# Fitting a minibinder to the strands and loops of a monooxygenase

A site built from exposed backbone, aromatic side chains and loops of mixed charge poses an awkward chemical problem: a binder must cover the greasy patches while replacing the hydrogen bonds that polar groups would otherwise make with water. The target here, an antibiotic biosynthesis monooxygenase from an Acidimicrobiia bacterium, presented such a site to a 91-residue minibinder.

Target sequence: MRTITVQATIRQDHLDRFLTASIANARASVATEPGCRRFDIFGDDTDPARVGFNEIYDDDGAVEAHGESAHFAAWFAATDGMADQLVWATCRSLDSTAKARRDATGERSEDPPSTGGMVVYQARISVRPEDTDGFIASVTEQAHAAAAAEQGLLRFDINQNLDLSTEFWLYRVHTDADAAGDHAAAPYTAAHLDRYGGYYSDGALEPISGPNIWPPDTGW

Starting binder sequence: MLEEEVLEFLEKEGIEYEVEDEEVIDYESPGKRVKAKRIEVELDLKDKEKVKKLKKFAEDMAQKYVMLYMAKIYNPEKKRKKIKAIFPVKE

Predicted complex (target, then binder):
Amino acid sequence: MRTITVQATIRQDHLDRFLTASIANARASVATEPGCRRFDIFGDDTDPARVGFNEIYDDDGAVEAHGESAHFAAWFAATDGMADQLVWATCRSLDSTAKARRDATGERSEDPPSTGGMVVYQARISVRPEDTDGFIASVTEQAHAAAAAEQGLLRFDINQNLDLSTEFWLYRVHTDADAAGDHAAAPYTAAHLDRYGGYYSDGALEPISGPNIWPPDTGW
Amino acid sequence: MLEEEVLEFLEKEGIEYEVEDEEVIDYESPGKRVKAKRIEVELDLKDKEKVKKLKKFAEDMAQKYVMLYMAKIYNPEKKRKKIKAIFPVKE
Repeated sequence: MRTITVQATIRQDHLDRFLTASIANARASVATEPGCRRFDIFGDDTDPARVGFNEIYDDDGAVEAHGESAHFAAWFAATDGMADQLVWATCRSLDSTAKARRDATGERSEDPPSTGGMVVYQARISVRPEDTDGFIASVTEQAHAAAAAEQGLLRFDINQNLDLSTEFWLYRVHTDADAAGDHAAAPYTAAHLDRYGGYYSDGALEPISGPNIWPPDTGW
Repeated sequence: MLEEEVLEFLEKEGIEYEVEDEEVIDYESPGKRVKAKRIEVELDLKDKEKVKKLKKFAEDMAQKYVMLYMAKIYNPEKKRKKIKAIFPVKE
């Protein structure tokens, strides 16, 4: 599994056009690429000019097929000149809680009524080499504990940059802001951050925390 | 040492770079910040041989030294794709 993680800063007055083109690309990717599993688009609460993507592919061949697609070429042409910066990494997908949560119970969880917008978190973390294995183990344990305890956790993905083995990208999706707050307050979150929290404030690339944009919350 | 190794590699390979003064995470005390020099490299992704060498060098440095940042950067005004690698060094 490969994850492509993206952060973009969009020029003023281009955001709506950028999102329109990006949603078209995401929809075509999921609908027409057999190797594209997800293409998620989200925003940031503190800077409306910031947009994130989280894209999931079966393998390197699937990533290549996406890059060669007509809808990617159309997106690339349509968004020319719209971003001040667009940054991305291709990652090895180390772990994901999305399927394990539903399959692990053997019973259908009751979903709360839709009462608000979903909240997304995307962050890049770099660790020193001797902490790499410990960080992976710790954040994986946190993700698994969260999946077992939190009804409002939809996804917690742990990704490693293929080009730099000490760099990780985290991706979490919550049913709403209250669910995100429950995760932040959880003892397993505190335990992880007590050991590795110092790595989360490196300042090289700010995390995105904000609303889900596409796919819509109903049917995400 | 780290700075010398990085600059020697970049000059040998003919890779352009910029040096910026910055605060970085103290590798020996994560969560604290120290003054450092950041060596930033941008390559055109069409230069496949230099990109391949840079990726290998960056991974080798990550196994020896402090944090690196590596992501692909698109600059739409120049219609080129770049890889950005940052090799933080202490003063």

All structures were predicted, and each verdict on binding was computed from them rather than measured.

In the starting model, the binder's third strand ran across the site and made backbone hydrogen bonds to target Leu86, Trp88, Ser126, Asn161 and Glu167. Its second helix met the target loop from Asp163 to Thr166, while its first strand and the following loop lay near target Arg128 and Tyr199. Each trial was built on, and compared with, the best design so far, called the baseline.

## The third strand and its flanks

Trial 1 made the replacements Ala58Gly + Tyr69Phe, and the binder's predicted hold on the target was much weaker. Binder Ala58, in the second helix, had only grazed target Leu164, while Tyr69, in the third strand, had rested against target Arg124. The variant could not be placed on the target with confidence. Glycine tends to destabilize helices and phenylalanine lacks tyrosine's hydroxyl, so either change could have contributed.

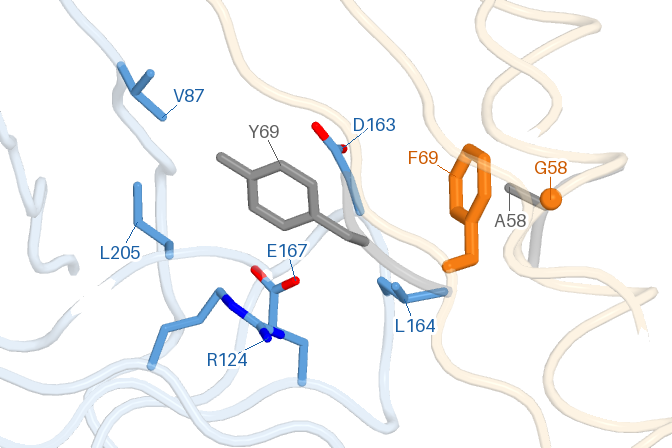
Tyr69Phe + Ala58Gly laid onto the earlier pose, with old side chains in gray, new ones in orange and target residues, including Arg124 and Leu164, in blue. Throughout, dashed lines are the polar contacts of just the one model drawn; a bond that most other predictions lack is treated as absent in the text.

In trial 2, the calculation placed Tyr74Ile far below the baseline. Binder Tyr74 had paired its backbone with target Leu86 and laid its ring against target Phe76, whereas the variant had no reliable pose. Isoleucine generally suits a strand, so the result suggests that the reach and flat face of the aromatic ring mattered here.

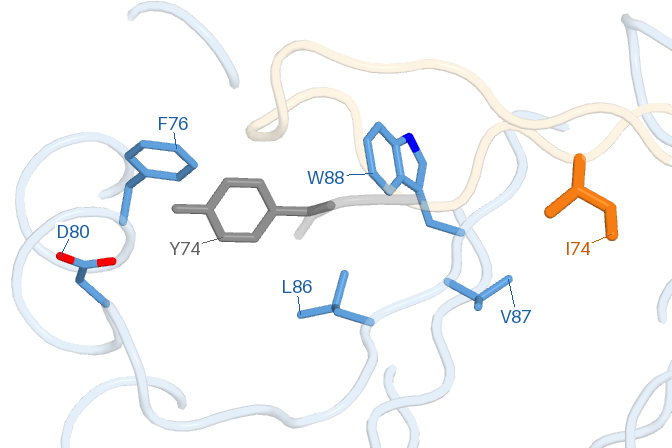
Tyr74Ile laid onto the earlier pose, near target Phe76, Leu86 and Trp88.

After Ile25Asn + Pro76Leu in trial 3, the binder showed a large loss in predicted affinity. Ile25, in its first strand, had leaned on target Tyr199 and Asp202, and its loop residue Pro76 had just brushed target Ala83. No dependable complex emerged. A polar amide may have been a poor partner for the tyrosine ring, although removing the proline could also have loosened the binder's loop.

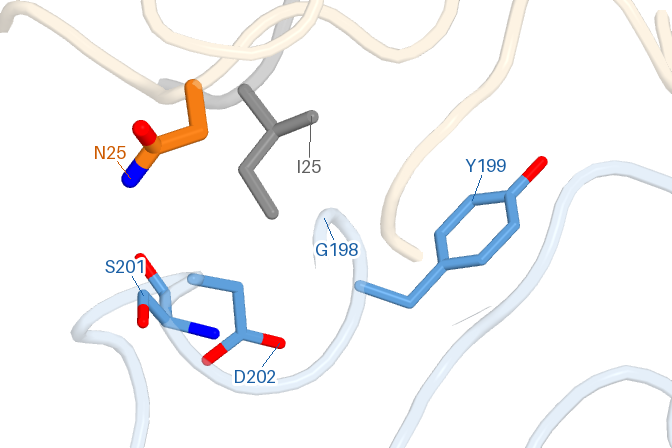
Ile25Asn laid onto the earlier pose, beside target Tyr199 and Asp202.

The pair in trial 4, Glu28Asp + Lys72Gly, outperformed the baseline in predicted binding. Binder loop position 28 stayed at the fringe of target Arg128. At position 72, in the third strand, glycine gave up lysine's packing against target Trp88 but kept the backbone hydrogen bond to it. Meanwhile, binder Met67 took over from Leu68 against target Leu164. These contacts did not clearly explain the gain, and neither replacement was tested alone. Both were carried forward.

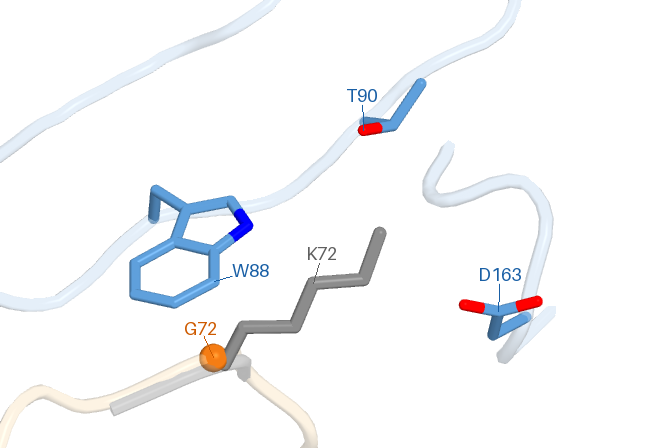
Lys72Gly with target Trp88, Thr90 and Asp163.

Applied to this new baseline in trial 5, Tyr69Asp + Gly72Ile was predicted to be highly detrimental to binding. Binder Asp69 formed a salt bridge with target Arg124 where the ring had packed. Binder Ile72 pressed against target Trp88, but the backbone hydrogen bond there disappeared. A new salt bridge need not be an improvement, since both charges must shed water, and here it may have failed to repay the lost ring contact or strand pairing.

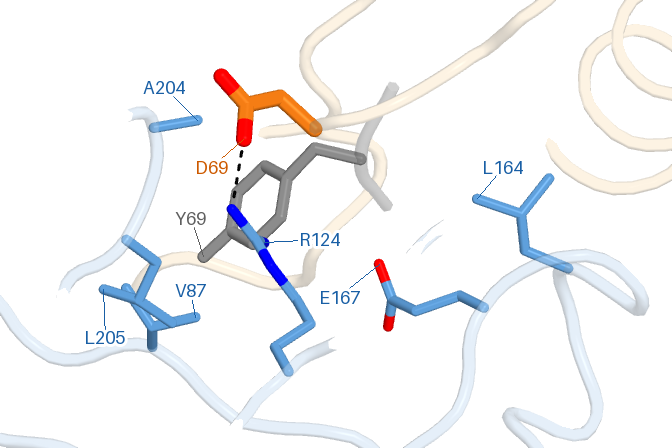
Tyr69Asp with target Arg124, Glu167 and nearby residues.

Introducing Pro76Phe in trial 6 left predicted binding about where it was. The binder's proline had skimmed target Ala83 and Asp84, whereas phenylalanine settled against target Thr79, Ala83 and Leu86, and binder Ile73 gained contact with target Gln85. The extra packing brought no evident benefit, perhaps because it came at the cost of loop rigidity. Pro76 was retained.

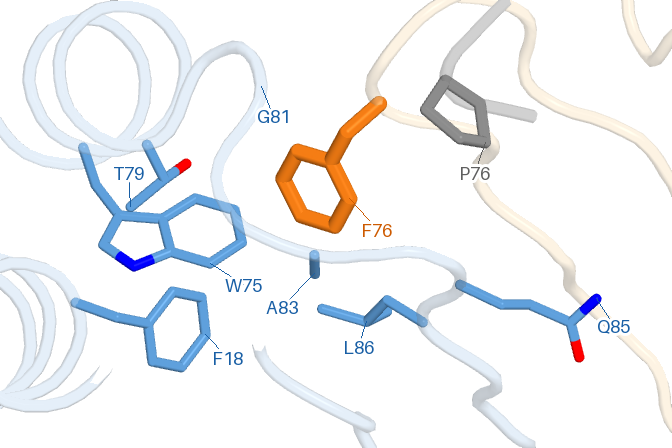
Pro76Phe with target Thr79, Ala83 and Leu86.

In the Lys55Arg + Ala71Tyr variant of trial 7, the modelled hold on the target was far weaker. Arg55, in the binder's second helix, preserved lysine's packing and salt bridge with target Asp163. Binder Ala71 had scarcely reached target Val87 and Trp88, while tyrosine packed against target Val87 and Leu205, and binder Met67 lost contact with target Leu164. The bulky ring may have shifted the third strand, but its effect could not be separated from the arginine's.

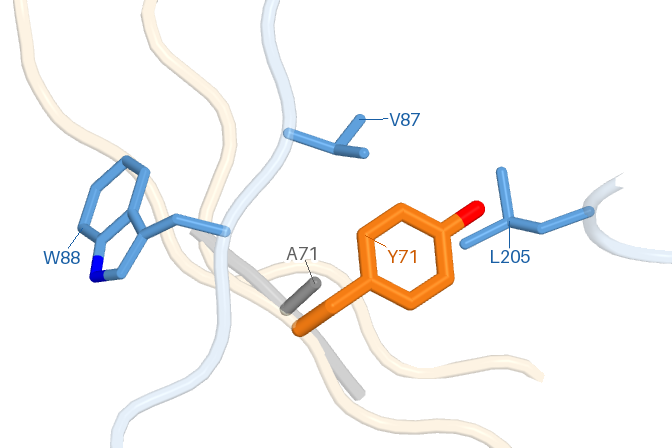
Ala71Tyr with target Val87, Trp88 and Leu205.

## Around target Arg124 and Ser126

The prediction for Leu68Glu, in trial 8, fell far below the baseline. Binder Leu68 had hydrogen-bonded through its backbone to target Arg124 and Ser126 and had packed against target Asp202 and Ala204. The glutamate variant found no convincing placement. Plausibly, it both removed nonpolar surface and brought a negative charge too close to that aspartate.

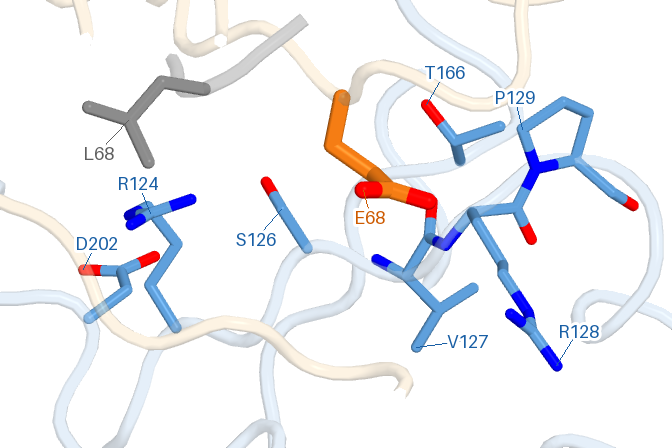
Leu68Glu laid onto the earlier pose, among target Arg124, Ser126 and Asp202.

After Met67Gln + Tyr69His in trial 9, computed affinity dropped relative to the baseline. Binder Met67 had made a backbone hydrogen bond to target Ser126 and touched target Leu164, but glutamine held no consistent contact. Binder His69 still lay against target Arg124. The disengagement at position 67 offered one explanation, and the smaller, more polar ring at position 69 another.

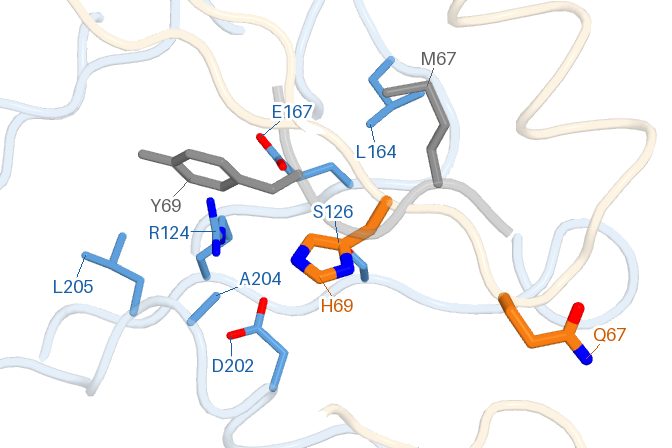
Met67Gln + Tyr69His with target Arg124, Ser126 and Leu164.

Trial 10's single replacement, Tyr27His, underperformed the baseline in the prediction. Binder Tyr27, in the loop after the first strand, had rested on target Tyr199. Histidine made only glancing contact with target Ser126, Arg128 and Tyr199, and binder Leu45 also lost its contact with target Trp88. The imidazole was probably too small or too polar to fill the tyrosine's place.

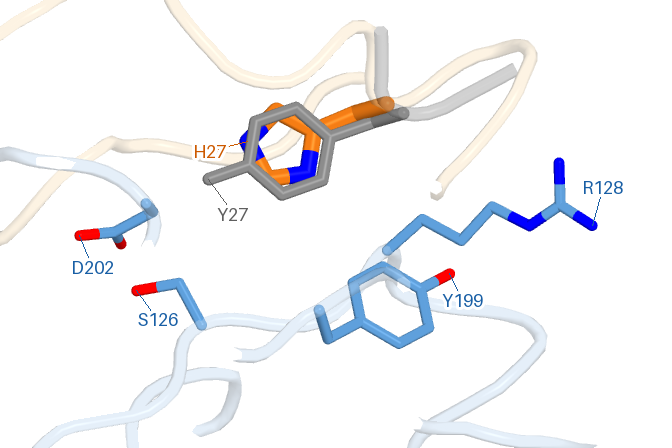
Tyr27His with target Ser126, Arg128 and Tyr199.

In trial 11, Tyr69Phe + Lys79Val was predicted to harm binding severely. Binder Tyr69 had lain against target Arg124, and the binder's loop residue Lys79 had formed a salt bridge with target Asp80. The variant's pose was too uncertain to interpret. Valine cannot make that salt bridge, but Tyr69Phe had now appeared in two large losses, which also cast suspicion on the missing hydroxyl without isolating it.

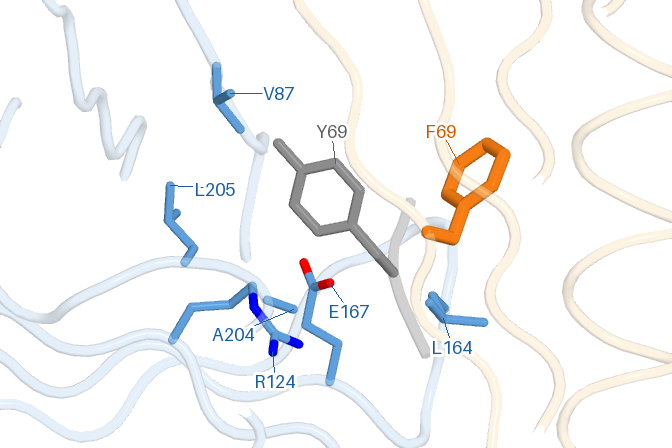
Tyr69Phe with target Val87, Arg124 and Glu167.

## The target's charged loops

Introducing Tyr65Arg + Met70Leu in trial 12 raised predicted binding. The binder's loop residue Tyr65 had hardly met target Pro129. Arginine packed against that proline and formed a salt bridge with target Glu130, despite lying near the like charge of target Arg128. In the binder's third strand, Leu70 kept the backbone hydrogen bond to target Asn161 and added packing against target Asp163 and Leu164.

Neighbouring contacts shifted too: binder Ala62 met target Thr166, and binder Leu68 replaced Met67 against target Leu164. Either the new charge pair or the leucine's fit could have helped, and both replacements entered the baseline.

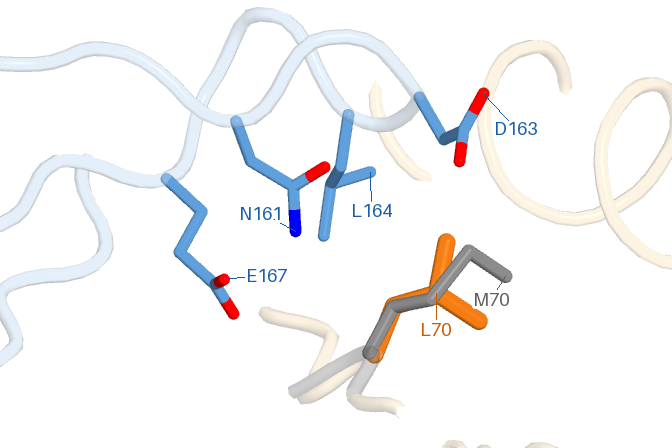
Met70Leu with target Asn161, Asp163, Leu164 and Glu167.

With Arg65Met, in trial 13, the binder's predicted hold was much weaker. Methionine kept neither the salt bridge to target Glu130 nor the packing against target Pro129, and binder Ile25 and Pro30 both came away from target Tyr199. This trial isolated position 65. A long, flexible side chain was not enough, which suggests that arginine's charged tip was worth its proximity to target Arg128.

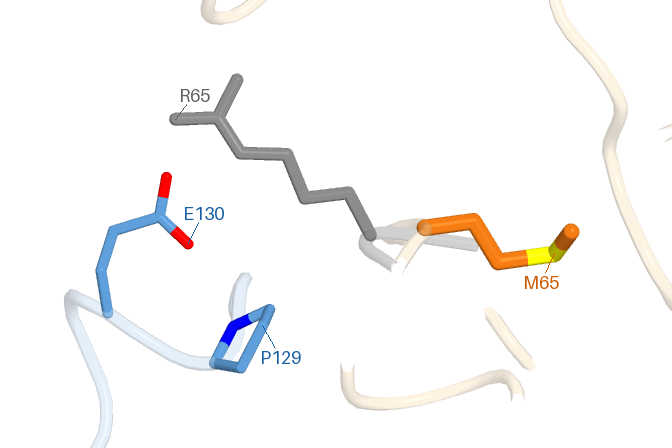
Arg65Met with target Pro129 and Glu130.

In trial 14, modelling placed Pro88Tyr above the baseline. Binder Pro88, in the fourth strand, had made no lasting contact, and tyrosine only brushed target Ala204. Elsewhere, binder Tyr69 gained a hydrogen bond to target Asp202 and packing against target Ser126, and binder Pro30 moved from target Gly198 to Arg128, although a salt bridge between binder Glu77 and target Arg11 was among the contacts lost.

Proline lacks the amide hydrogen used in strand pairing, so its removal may have let the binder's sheet sit better, an indirect benefit. Pro88Tyr was carried forward.

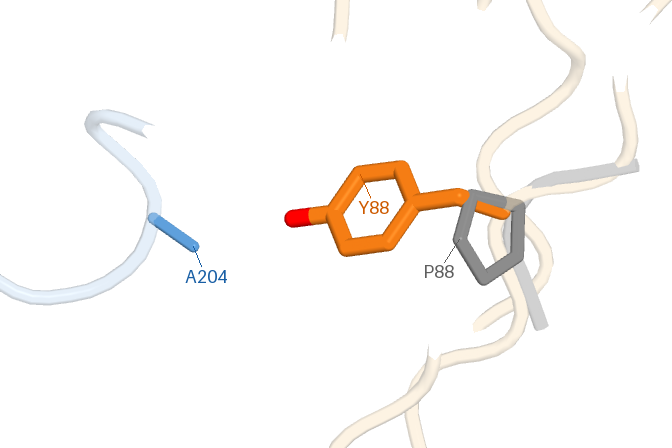
Pro88Tyr with target Ala204.

After Leu68Phe + Leu70Ile in trial 15, the binder showed a steep fall in expected affinity. Binder Phe68 still touched target Leu164 but lost the backbone hydrogen bond to target Ser126. Binder Ile70 kept its packing and its bond to target Asn161 but lost the one to target Glu167. Both positions remained hydrophobic, so the likelier trouble was shape: added bulk or branching near the main chain can pull a strand away from its partners.

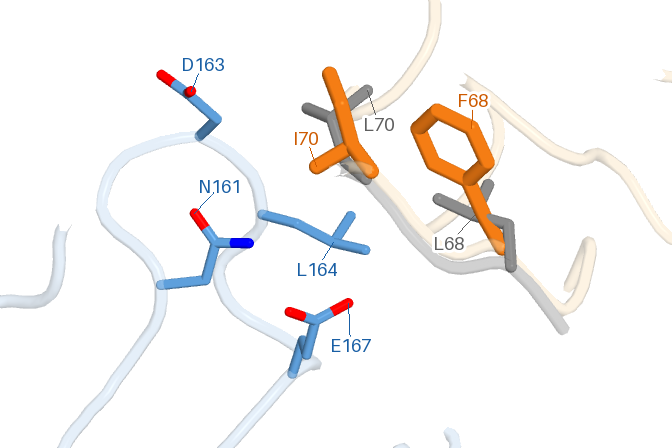
Leu68Phe + Leu70Ile with target Asn161, Leu164 and Glu167.

The pair in trial 16, Glu59Phe + Arg65Gly, trailed the baseline by a wide margin in predicted binding. Glu59, in the binder's second helix, had hydrogen-bonded to the backbone and side chain of target Ser165, which phenylalanine merely grazed. Binder Gly65 lost arginine's contacts with target Pro129 and Glu130, and binder Gln63 also lost its bond to target Ser165. The result agreed with that of Arg65Met, although the helix replacement may have shared the blame.

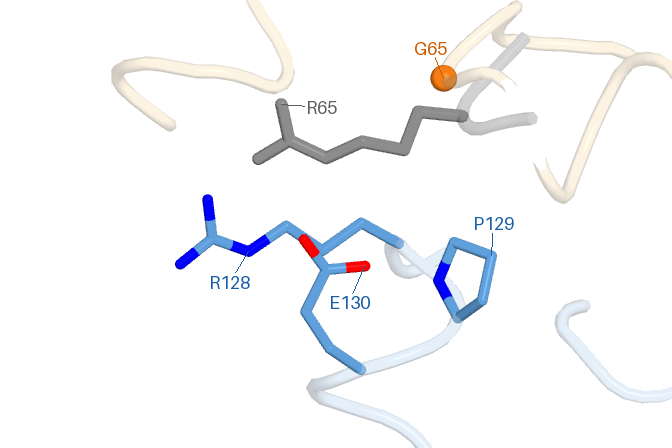
Arg65Gly with target Arg128, Pro129 and Glu130.

Applied in trial 17, Tyr27Phe was predicted to be roughly neutral for binding. In this baseline, binder Tyr27 hydrogen-bonded to target Ser126 and nestled against target Val127, Arg128 and Tyr199. Phenylalanine traded the bonds to Ser126 for simple contact, while keeping the other packing and a backbone hydrogen bond to target Arg128. Together with the histidine result on an earlier baseline, this suggested that the hydrophobic ring mattered more than its hydroxyl. Tyr27 stayed.

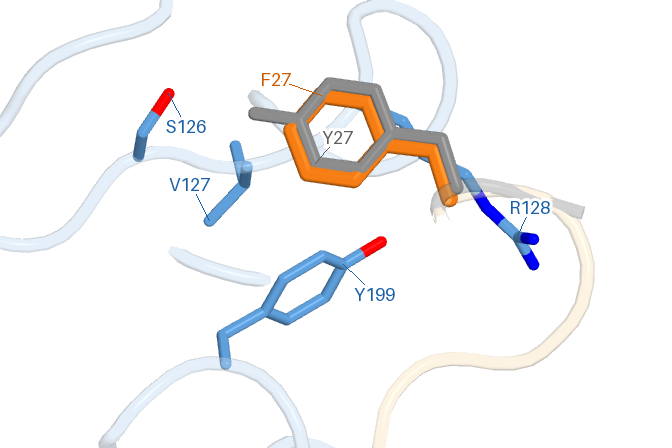
Tyr27Phe with target Ser126, Val127, Arg128 and Tyr199.

## The interface as a whole

The best design came from trial 14 and carried Glu28Asp + Tyr65Arg + Met70Leu + Lys72Gly + Pro88Tyr. Its predicted binding was far better than that of the start, and its interface was modelled with confidence.

Final binder sequence: MLEEEVLEFLEKEGIEYEVEDEEVIDYDSPGKRVKAKRIEVELDLKDKEKVKKLKKFAEDMAQKRVMLYLAGIYNPEKKRKKIKAIFYVKE

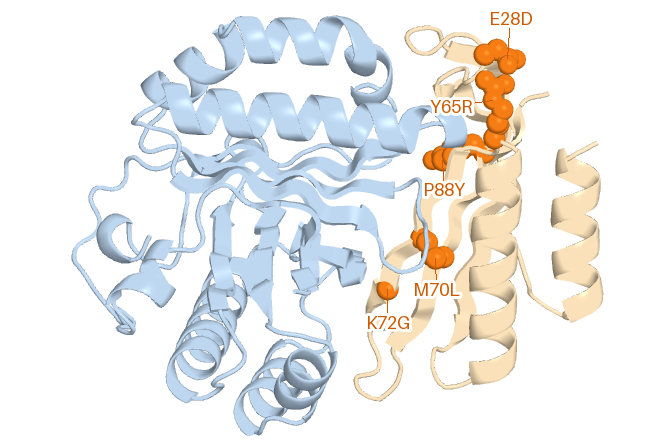
The whole final complex, with the target in pale blue, the binder in pale orange and side chains that differ from the start as orange spheres.

The predictions favor a binder whose third strand keeps its backbone hydrogen bonds to the target. Along that strand, they favor leucines at 68 and 70 against target Leu164, tyrosine at 69 between target Arg124 and Asp202, and tyrosine at 74 against target Phe76. Small residues appear to suit binder positions 71 and 72, although the evidence for 69 through 72 came entirely from paired replacements.

Around the strand, the models prefer arginine at binder position 65 for target Glu130, tyrosine or phenylalanine at 27 for target Arg128 and Tyr199, and tyrosine over proline at binder position 88. The best design also kept binder Ile25 on target Tyr199, and polar helix residues Lys55, Glu59 and Gln63 facing target Asp163 and Ser165.

The predictions disfavor glutamate at binder position 68, isoleucine at 74, histidine at 27 and loss of the charge at 65. Above all, they caution against gaining side-chain contacts at the expense of the strand's backbone hydrogen bonds.